# A nanobody against a Campylobacter lipoprotein, mutation by mutation

At the heart of the site sat a leucine, on a strand of the target, with aromatic side chains from the nanobody gathered against it. More leucines, a glutamate and a loop bearing a glutamine and a lysine lay nearby. The target was a putative periplasmic lipoprotein from Campylobacter with a DUF1425 domain. All the structures and outcomes described here were computed, and none was measured in an experiment.

The target sequence: MKKLAMFLICAMLFGCAGNSDIVLGDNGYNSNLVSLEAIDRDIVQGINHRFNDLGLLEFQVILKSNSEMDVAYKVIWLDESGFELRNSIDESYKVLRLNANRQISINKLAQDKRAKSFKIYLTTKGL

The starting nanobody: DVQLVESGGGLVQPGGSLRLSCAASESIFSNSVMAWYRQGPGEQRELVAVIFVNGIAHYADSVKGRFTISRDNAKNMVYLLMSNLRPEDTAVYYCNRFWSEPWGQGTQVTVSS

Predicted structure:
């Protein structure tokens, strides 16, 4: 029981080491990673993340809108305890244009190996 | 249209040093994460080092402590100082904006005794 049950449980529940613990949202992404304000939830198509070969956290947010619109976004990087890491490059909102029915992605790379997770804020307010 | 020019490669003995240079257009270089990659014979291209606009740098474990990436933002130049070179460092070295195509011609580094 111990050997076989442990292997099966580990393989079935988690799959691998690292930060792969994902709770899927409406479009099959971890909704805890994104905060939406004045934006249709369907615009976020997915969120991918990994640690690359340099040990840095990367993530990708996939967006698609039925209509042409602007979206502002801001990224917060978090250490392993969930505290925000200071980052002058990602401290302010940036604006992205969405073309109707065209998929686009936001791709980000952490500057700091201490970054173990992230949160992205998306809004149309003030646009 | 996009222009990347790598240079500084050559033939060196094990333990030797080389300094690679990369000239990039302003459109590639400005406010970008720049990277060096390498591709050995019959291998896939692999990430070697990255450098952020503010000078923060990270390295693959295989080169950490031996290679140093740097950038000159005024000249749109990226450099890779390679020291204590080993035969397994033999590859074509490419620079590029991180997550970007197309690629330059690269510069060949051959480490042979």
């Amino acid at each position: 029981m111990k050997k076989l049950a442990m292997f099966l449980i580990c393989a079935m529940l988690f799959g691998c080491a690292g930060n792969s613990d994902i709770v899927l949202g409406d479009n099959g992404y971890n909704s805890n990673l994104v905060s939406l304000e004045a934006i249709d939830r369907d615009i976020v198509q997915g969120i991918n993340h990994r640690f690359n070969d340099l040990g840095l956290l990367e993530f990708q947010v996939i967006l698609k809108s039925n209509s042409e619109m602007d979206v502002a976004y801001k990224v917060i990087w978090l250490d392993e305890s969930g505290f925000e890491l200071r980052n002058s490059i990602d401290e302010s909102y940036k604006v992205l244009r969405l073309n109707a029915n065209r998929q686009i992605s936001i791709n980000k790379l952490a500057q700091d190996k201490r970054a173990k997770s992230f949160k992205i804020y998306l809004t149309t307010k003030g646009l | 249209d996009v222009q990347l020019v790598e240079s500084g490669g050559g033939l060196v003995q094990p333990g030797g040093s080389l300094r690679l240079s990369c000239a990039a257009s302003e459109s590639i270089f400005s406010n970008s994460v720049m990277a060096w990659y390498r591709q050995g014979p019959g291998e896939q291209r692999e990430l070697v080092a990255v450098i952020f606009v503010n000078g923060i740098a990270h390295y693959a474990d295989s080169v950490k402590g031996r290679f140093t990436i740097s950038r000159d933002n005024a000249k749109n130049m990226v450099y890779l100082l390679m020291s204590n070179l080993r035969p397994e460092d033999t590859a074509v070295y490419y620079c590029n904006r991180f997550w970007s195509e197309p690629w330059g011609q690269g510069t060949q580094v051959t480490v042979s005794s």

Residues are numbered sequentially along each chain, with no antibody scheme applied. At the start, the binder's F52 in CDR2 and its F98 and W99 in CDR3 all met that central leucine, target L109. Binder L47 and V50 rested against target L54. Binder N54 and H58 formed hydrogen bonds with target Q111, as W99 did with target E58. Each mutant was made from the best design so far, the working design, and compared with it.

## F to H at position 98

We began in CDR3 with F to H at position 98, which left the modelled interface about the same. The phenylalanine had lain against target E58 and L109. Histidine stayed against L109 and exchanged the packing on E58 for a hydrogen bond. That seemed to be an even trade, and the working design kept F98.

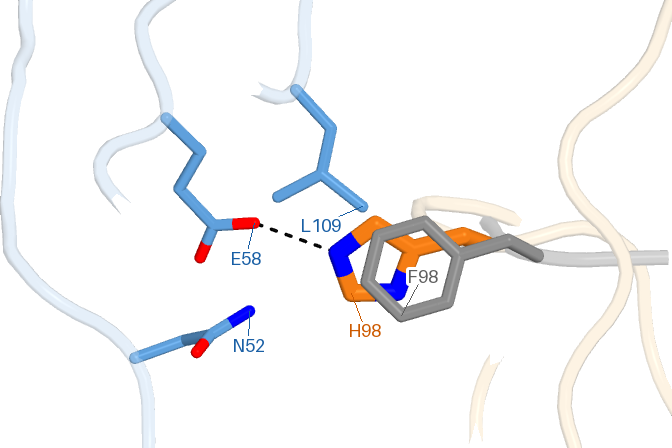
F to H at position 98 beside target N52, E58 and L109, with the old side chain in gray, the new one in orange and the target's residues in blue. Each close-up shows one of several predicted models, with close polar atoms joined by dashes; some don't hold up in repeat predictions, and the text doesn't count them.

## V to M at position 50

With V to M at position 50, in CDR2, the modelled interface deteriorated. Valine had touched only target L54, whereas methionine also reached L56 and L109. Binder F52 gained contact with target L56, and binder H58 with target L54. The added contacts did not explain the decline, though the longer side chain may have crowded its surroundings. Valine stayed.

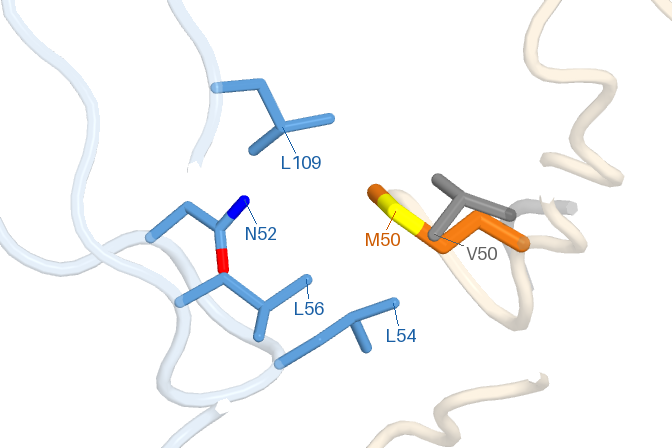
V to M at position 50, with target N52, L54, L56 and L109.

## Y to M at position 59

The modelled interface held steady after Y to M at position 59, also in CDR2. Tyrosine had only grazed target L54, and methionine did likewise, so there was probably little to gain or lose. The mutation was not carried forward.

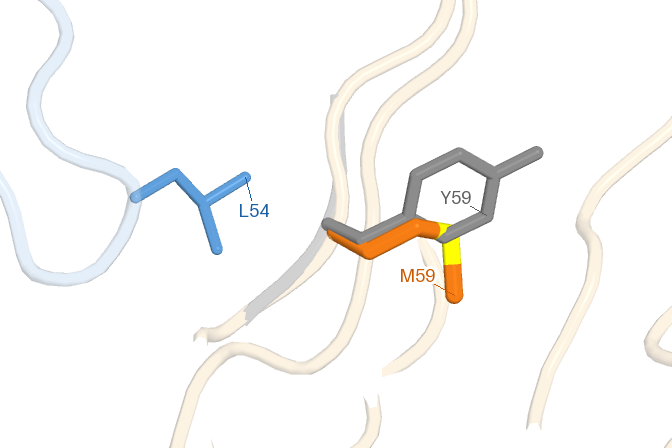
Y to M at position 59, near target L54.

## F to A at position 52

Next came F to A at position 52, and the modelled interface deteriorated sharply. This CDR2 ring had stretched across target L109, A110 and Q111. With only a methyl group in its place, the nanobody could not be placed reliably on the target, which suggested that the ring had served as an anchor. The mutant was dropped.

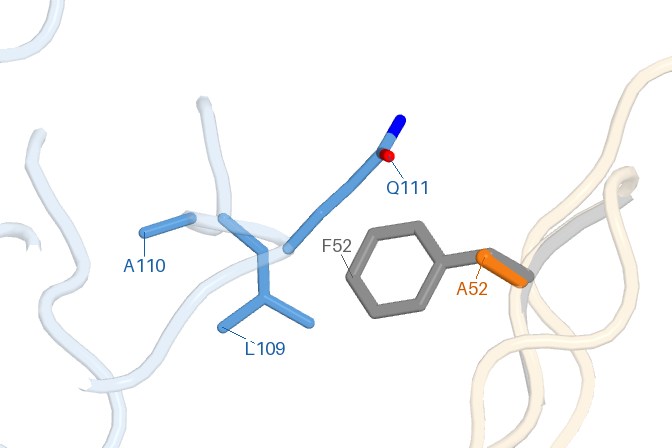
F to A at position 52, with the mutant laid onto the earlier design's pose beside target L109, A110 and Q111.

## F to G at position 52

F to G at position 52 also made the modelled interface deteriorate severely. Glycine offered no side chain to cover target L109, A110 and Q111, and again no trustworthy arrangement of the complex emerged. Glycine can loosen a loop, but the missing ring was the simpler explanation for both this mutant and the alanine one. F52 remained.

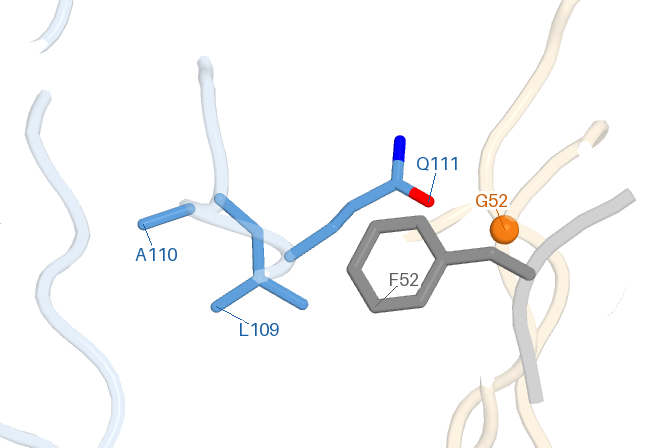
F to G at position 52, with target L109, A110 and Q111.

## V to I at position 33

In CDR1, V to I at position 33 improved the modelled interface. Valine had scarcely reached target L109, while isoleucine settled against it. Both residues are hydrophobic and branch close to the backbone, so the extra carbon probably closed a small gap with little disturbance. This mutant became the working design.

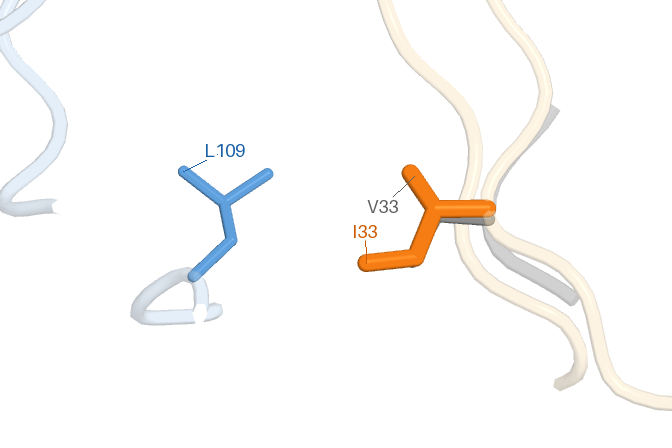
V to I at position 33, beside target L109.

## I to T at position 33

The modelled interface deteriorated with I to T at position 33. The packing against target L109 dwindled to a faint touch. Threonine is about the size of valine and carries a hydroxyl, so it was likely both too short and too polar to partner a leucine here. I33 was retained.

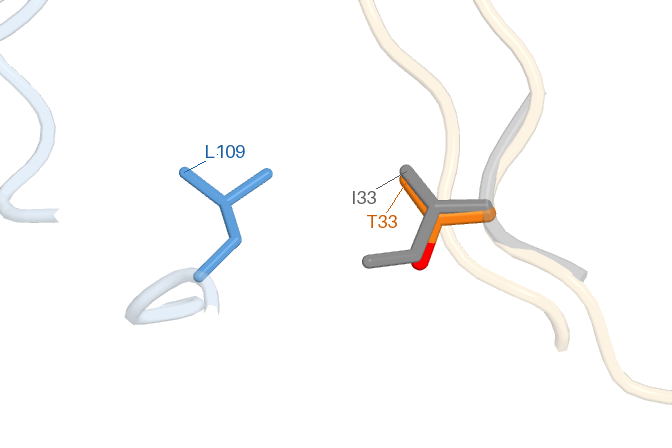
I to T at position 33, beside target L109.

## F to L at position 98

Back in CDR3, F to L at position 98 made no appreciable difference to the modelled interface. Leucine preserved the contact with target L109 but no longer leaned on E58. Apparently the ring's packing against that glutamate was worth little by itself. The working design stayed as it was.

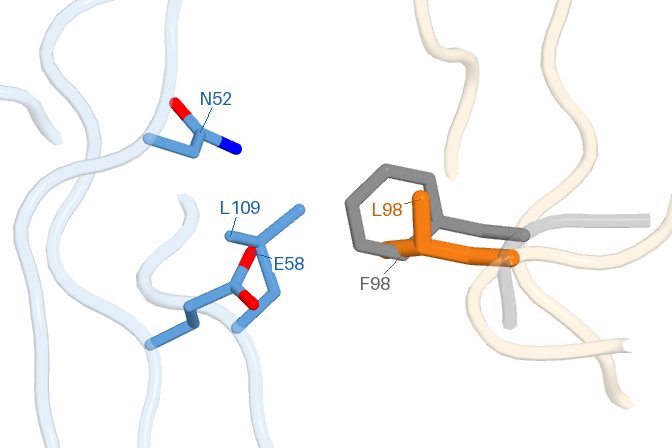
F to L at position 98, with target N52, E58 and L109.

## W to Q at position 99

One residue along, W to Q at position 99 caused a large deterioration of the modelled interface. Tryptophan had hydrogen-bonded to target E58 while lying along N107, K108 and L109. Glutamine kept the bond and gave up all of that packing. Binder F98 also lost contact with target E58, and a new contact between binder V50 and target L109 did not compensate.

Since the hydrogen bond survived, the tryptophan's value probably lay in the broad face it laid over the strand. W99 stayed.

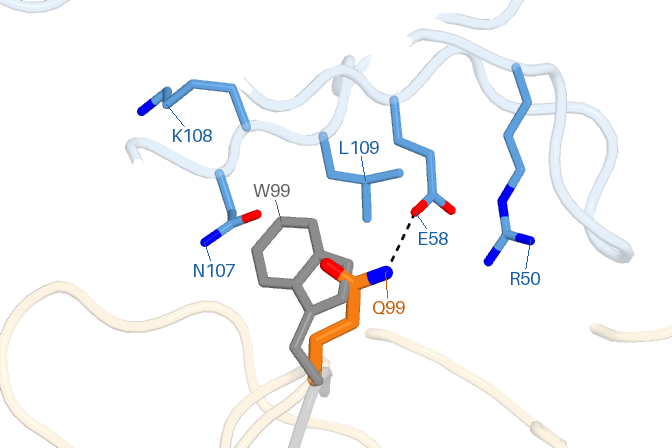
W to Q at position 99, with target R50, E58, N107, K108 and L109.

## F to K at position 98

After F to K at position 98, the modelled interface was essentially unchanged. Lysine formed a salt bridge with target E58, but it surrendered the ring's packing on E58 and L109 and brought its positive charge close to target R50. The gain and the costs plausibly cancelled, and the mutation was not adopted.

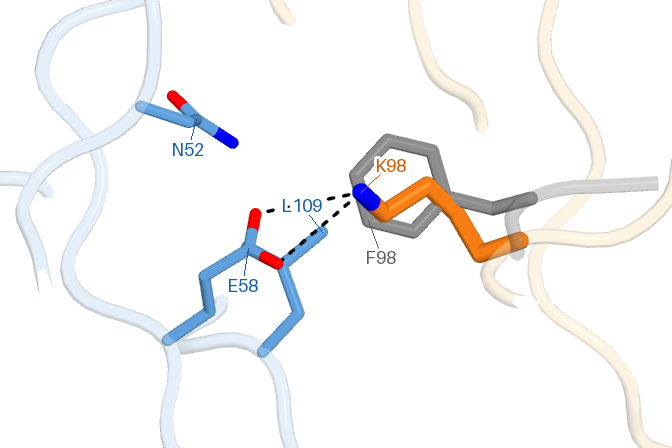
F to K at position 98, with target N52, E58 and L109.

## F to Y at position 98

The modelled interface improved with F to Y at position 98. Tyrosine kept the ring against target E58 and L109 and added hydrogen bonds to target N52 and E58. Histidine and lysine had each traded some packing for a polar contact, and neither had bonded to N52. Tyrosine's advantage therefore seemed to lie in adding bonds while preserving what was there. The working design now carried both I33 and Y98.

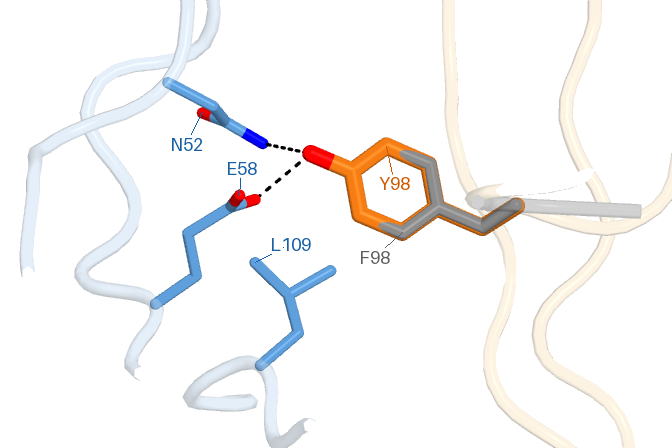
F to Y at position 98, with target N52, E58 and L109.

## E to S at position 101

Further along CDR3, E to S at position 101 neither improved nor worsened the modelled interface. Neither side chain made a lasting contact with the target. Elsewhere, binder F52 lost a contact with target I89 that it had in the working design, at no evident cost. E101 was kept.

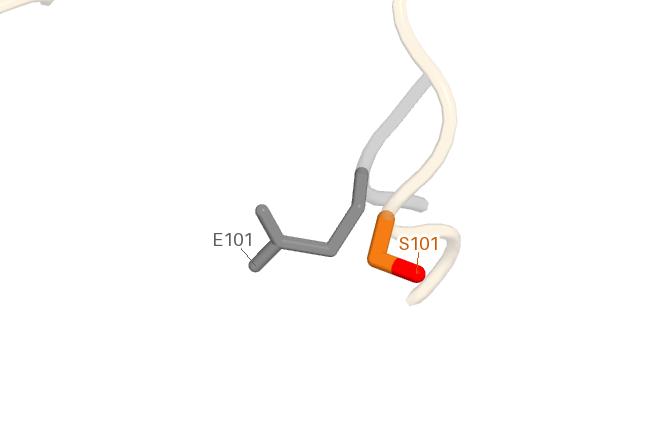
E to S at position 101, with no target residue close enough to be drawn.

## Y to I at position 59

Y to I at position 59 left the modelled interface much as it had been. The branched side chain merely brushed target L54, as the ring had, which fitted a position at the edge of the site. The mutant was set aside.

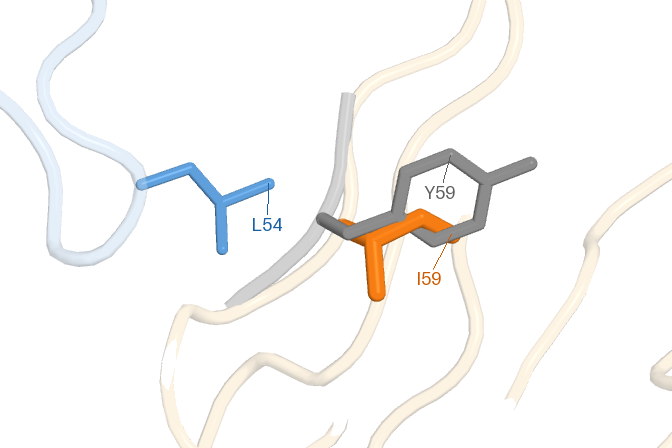
Y to I at position 59, near target L54.

## N to L at position 54

For N to L at position 54, in the binder's CDR2, the modelled interface came out about level. Asparagine had rested on target I89 and hydrogen-bonded to Q111. Leucine found no stable partner, and binder F52 also parted from target I89. These contacts appeared to be dispensable, but with nothing gained, N54 remained.

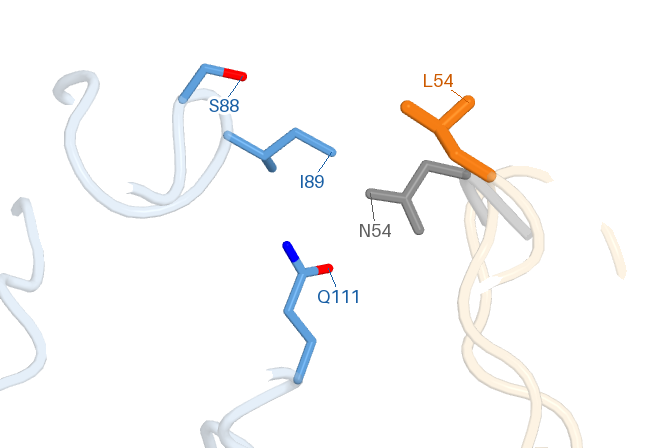
N to L at binder position 54, with target S88, I89 and Q111.

## V to F at position 53

Next door, V to F at position 53 brought no real change in the modelled interface. Valine had touched target I89, whereas the larger ring made no consistent contact, and binder F52 again lost I89. This added to the impression that the loop around that isoleucine contributed little. The working design kept V53.

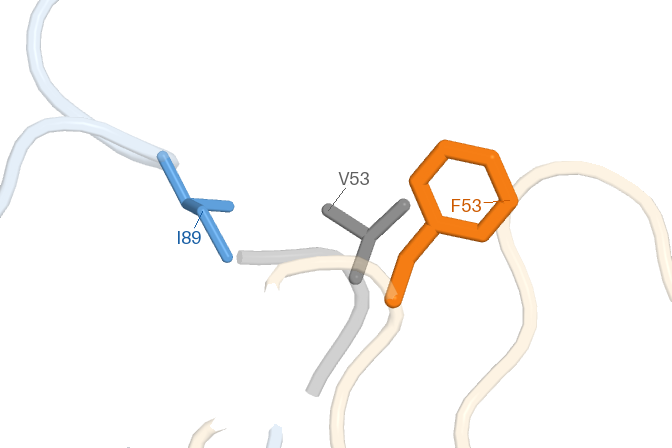
V to F at position 53, near target I89.

## F to I at position 52

The modelled interface deteriorated greatly with F to I at position 52. Phenylalanine had spanned target I89, L109, A110 and Q111, and isoleucine held on to Q111 alone. Other mutants had shed the I89 contact without harm, so the loss of L109 and A110 was the likelier cause. A hydrophobic side chain without the ring's reach and flat shape seemed insufficient, and the mutation was discarded.

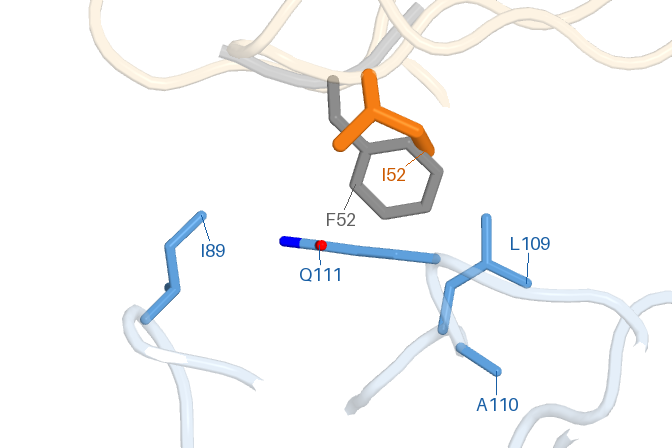
F to I at position 52, with target I89, L109, A110 and Q111.

## V to F at position 50

V to F at position 50 produced a steep deterioration of the modelled interface. Like methionine, phenylalanine extended beyond target L54 to L56 and L109, and again the contacts alone did not account for the result. Limited space would fit both mutants, with a rigid ring harder to accommodate than a flexible chain. V50 stayed in place.

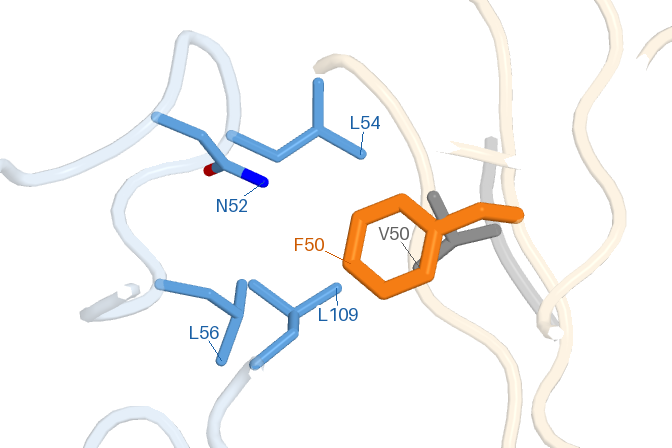
V to F at position 50, with target N52, L54, L56 and L109.

## F to P at position 52

With F to P at position 52, the modelled interface deteriorated drastically. Where the ring had covered target I89, L109, A110 and Q111, the mutant yielded no dependable placement to examine. Proline may have strained the backbone, but what it shared with alanine, glycine and isoleucine was the lack of an aromatic ring. F52 was kept.

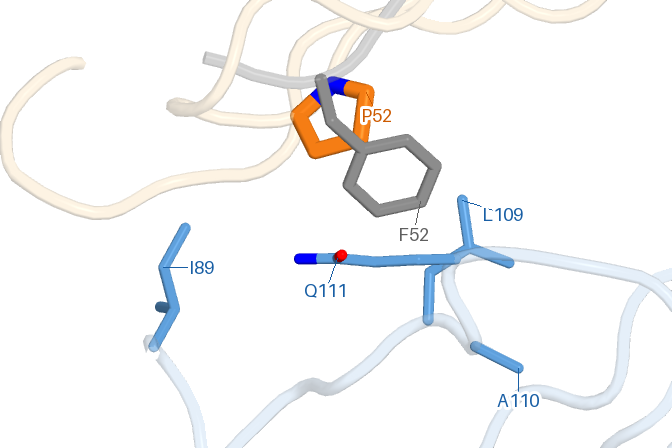
F to P at position 52, with target I89, L109, A110 and Q111.

## Y to F at position 59

Y to F at position 59 had no clear effect on the modelled interface. Without its hydroxyl, the ring still skimmed target L54 and now also just reached K113. Such glancing contacts seemed too slight to matter, and the mutation was not retained.

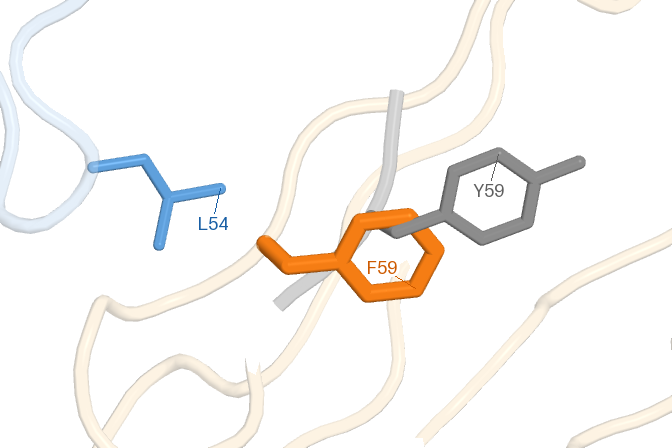
Y to F at position 59, near target L54.

## The resulting design

The best design overall combined V to I at position 33 with F to Y at position 98. Its modelled interface was greatly improved over the start and was predicted with confidence. Each mutation had been introduced alone, so each earned a share of the credit.

The final nanobody: DVQLVESGGGLVQPGGSLRLSCAASESIFSNSIMAWYRQGPGEQRELVAVIFVNGIAHYADSVKGRFTISRDNAKNMVYLLMSNLRPEDTAVYYCNRYWSEPWGQGTQVTVSS

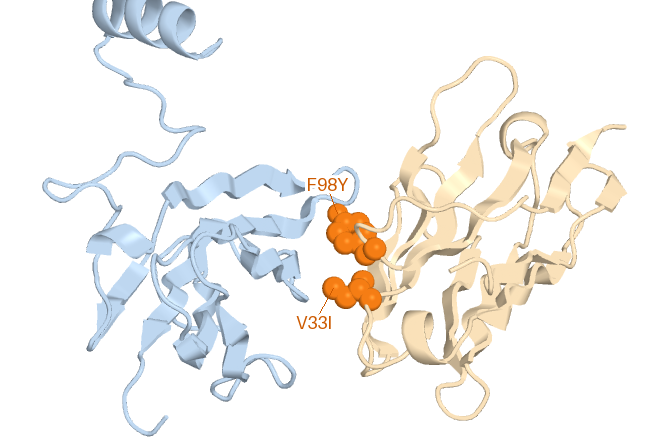
The whole final complex, with the target in pale blue, the binder in pale orange and the changed side chains, I33 and Y98, as orange spheres.

## What this target wanted from a binder

The predictions favored a close hydrophobic fit around target L109 and along its strand. Binder F52 and W99 appeared to carry the interface, the first covering target L109 to Q111 and the second N107 to L109. Every replacement tried for these aromatic residues was very costly. At binder position 33, isoleucine was favored as a nonpolar side chain long enough to reach the same leucine.

Binder position 98 tolerated varied chemistry, but the predictions preferred tyrosine, whose ring packed while its hydroxyl could bond to target N52 and E58. At binder position 50 they preferred a compact valine against target L54. The mutations tried at binder positions 53, 54, 59 and 101 made little difference.

The changes to avoid, on these predictions, were removing the rings at 52 and 99, adding bulk at 50, and putting a short polar residue at 33. Extra contacts were no guarantee of progress. The models favored small additions that preserved the existing packing and reached target residues already close by.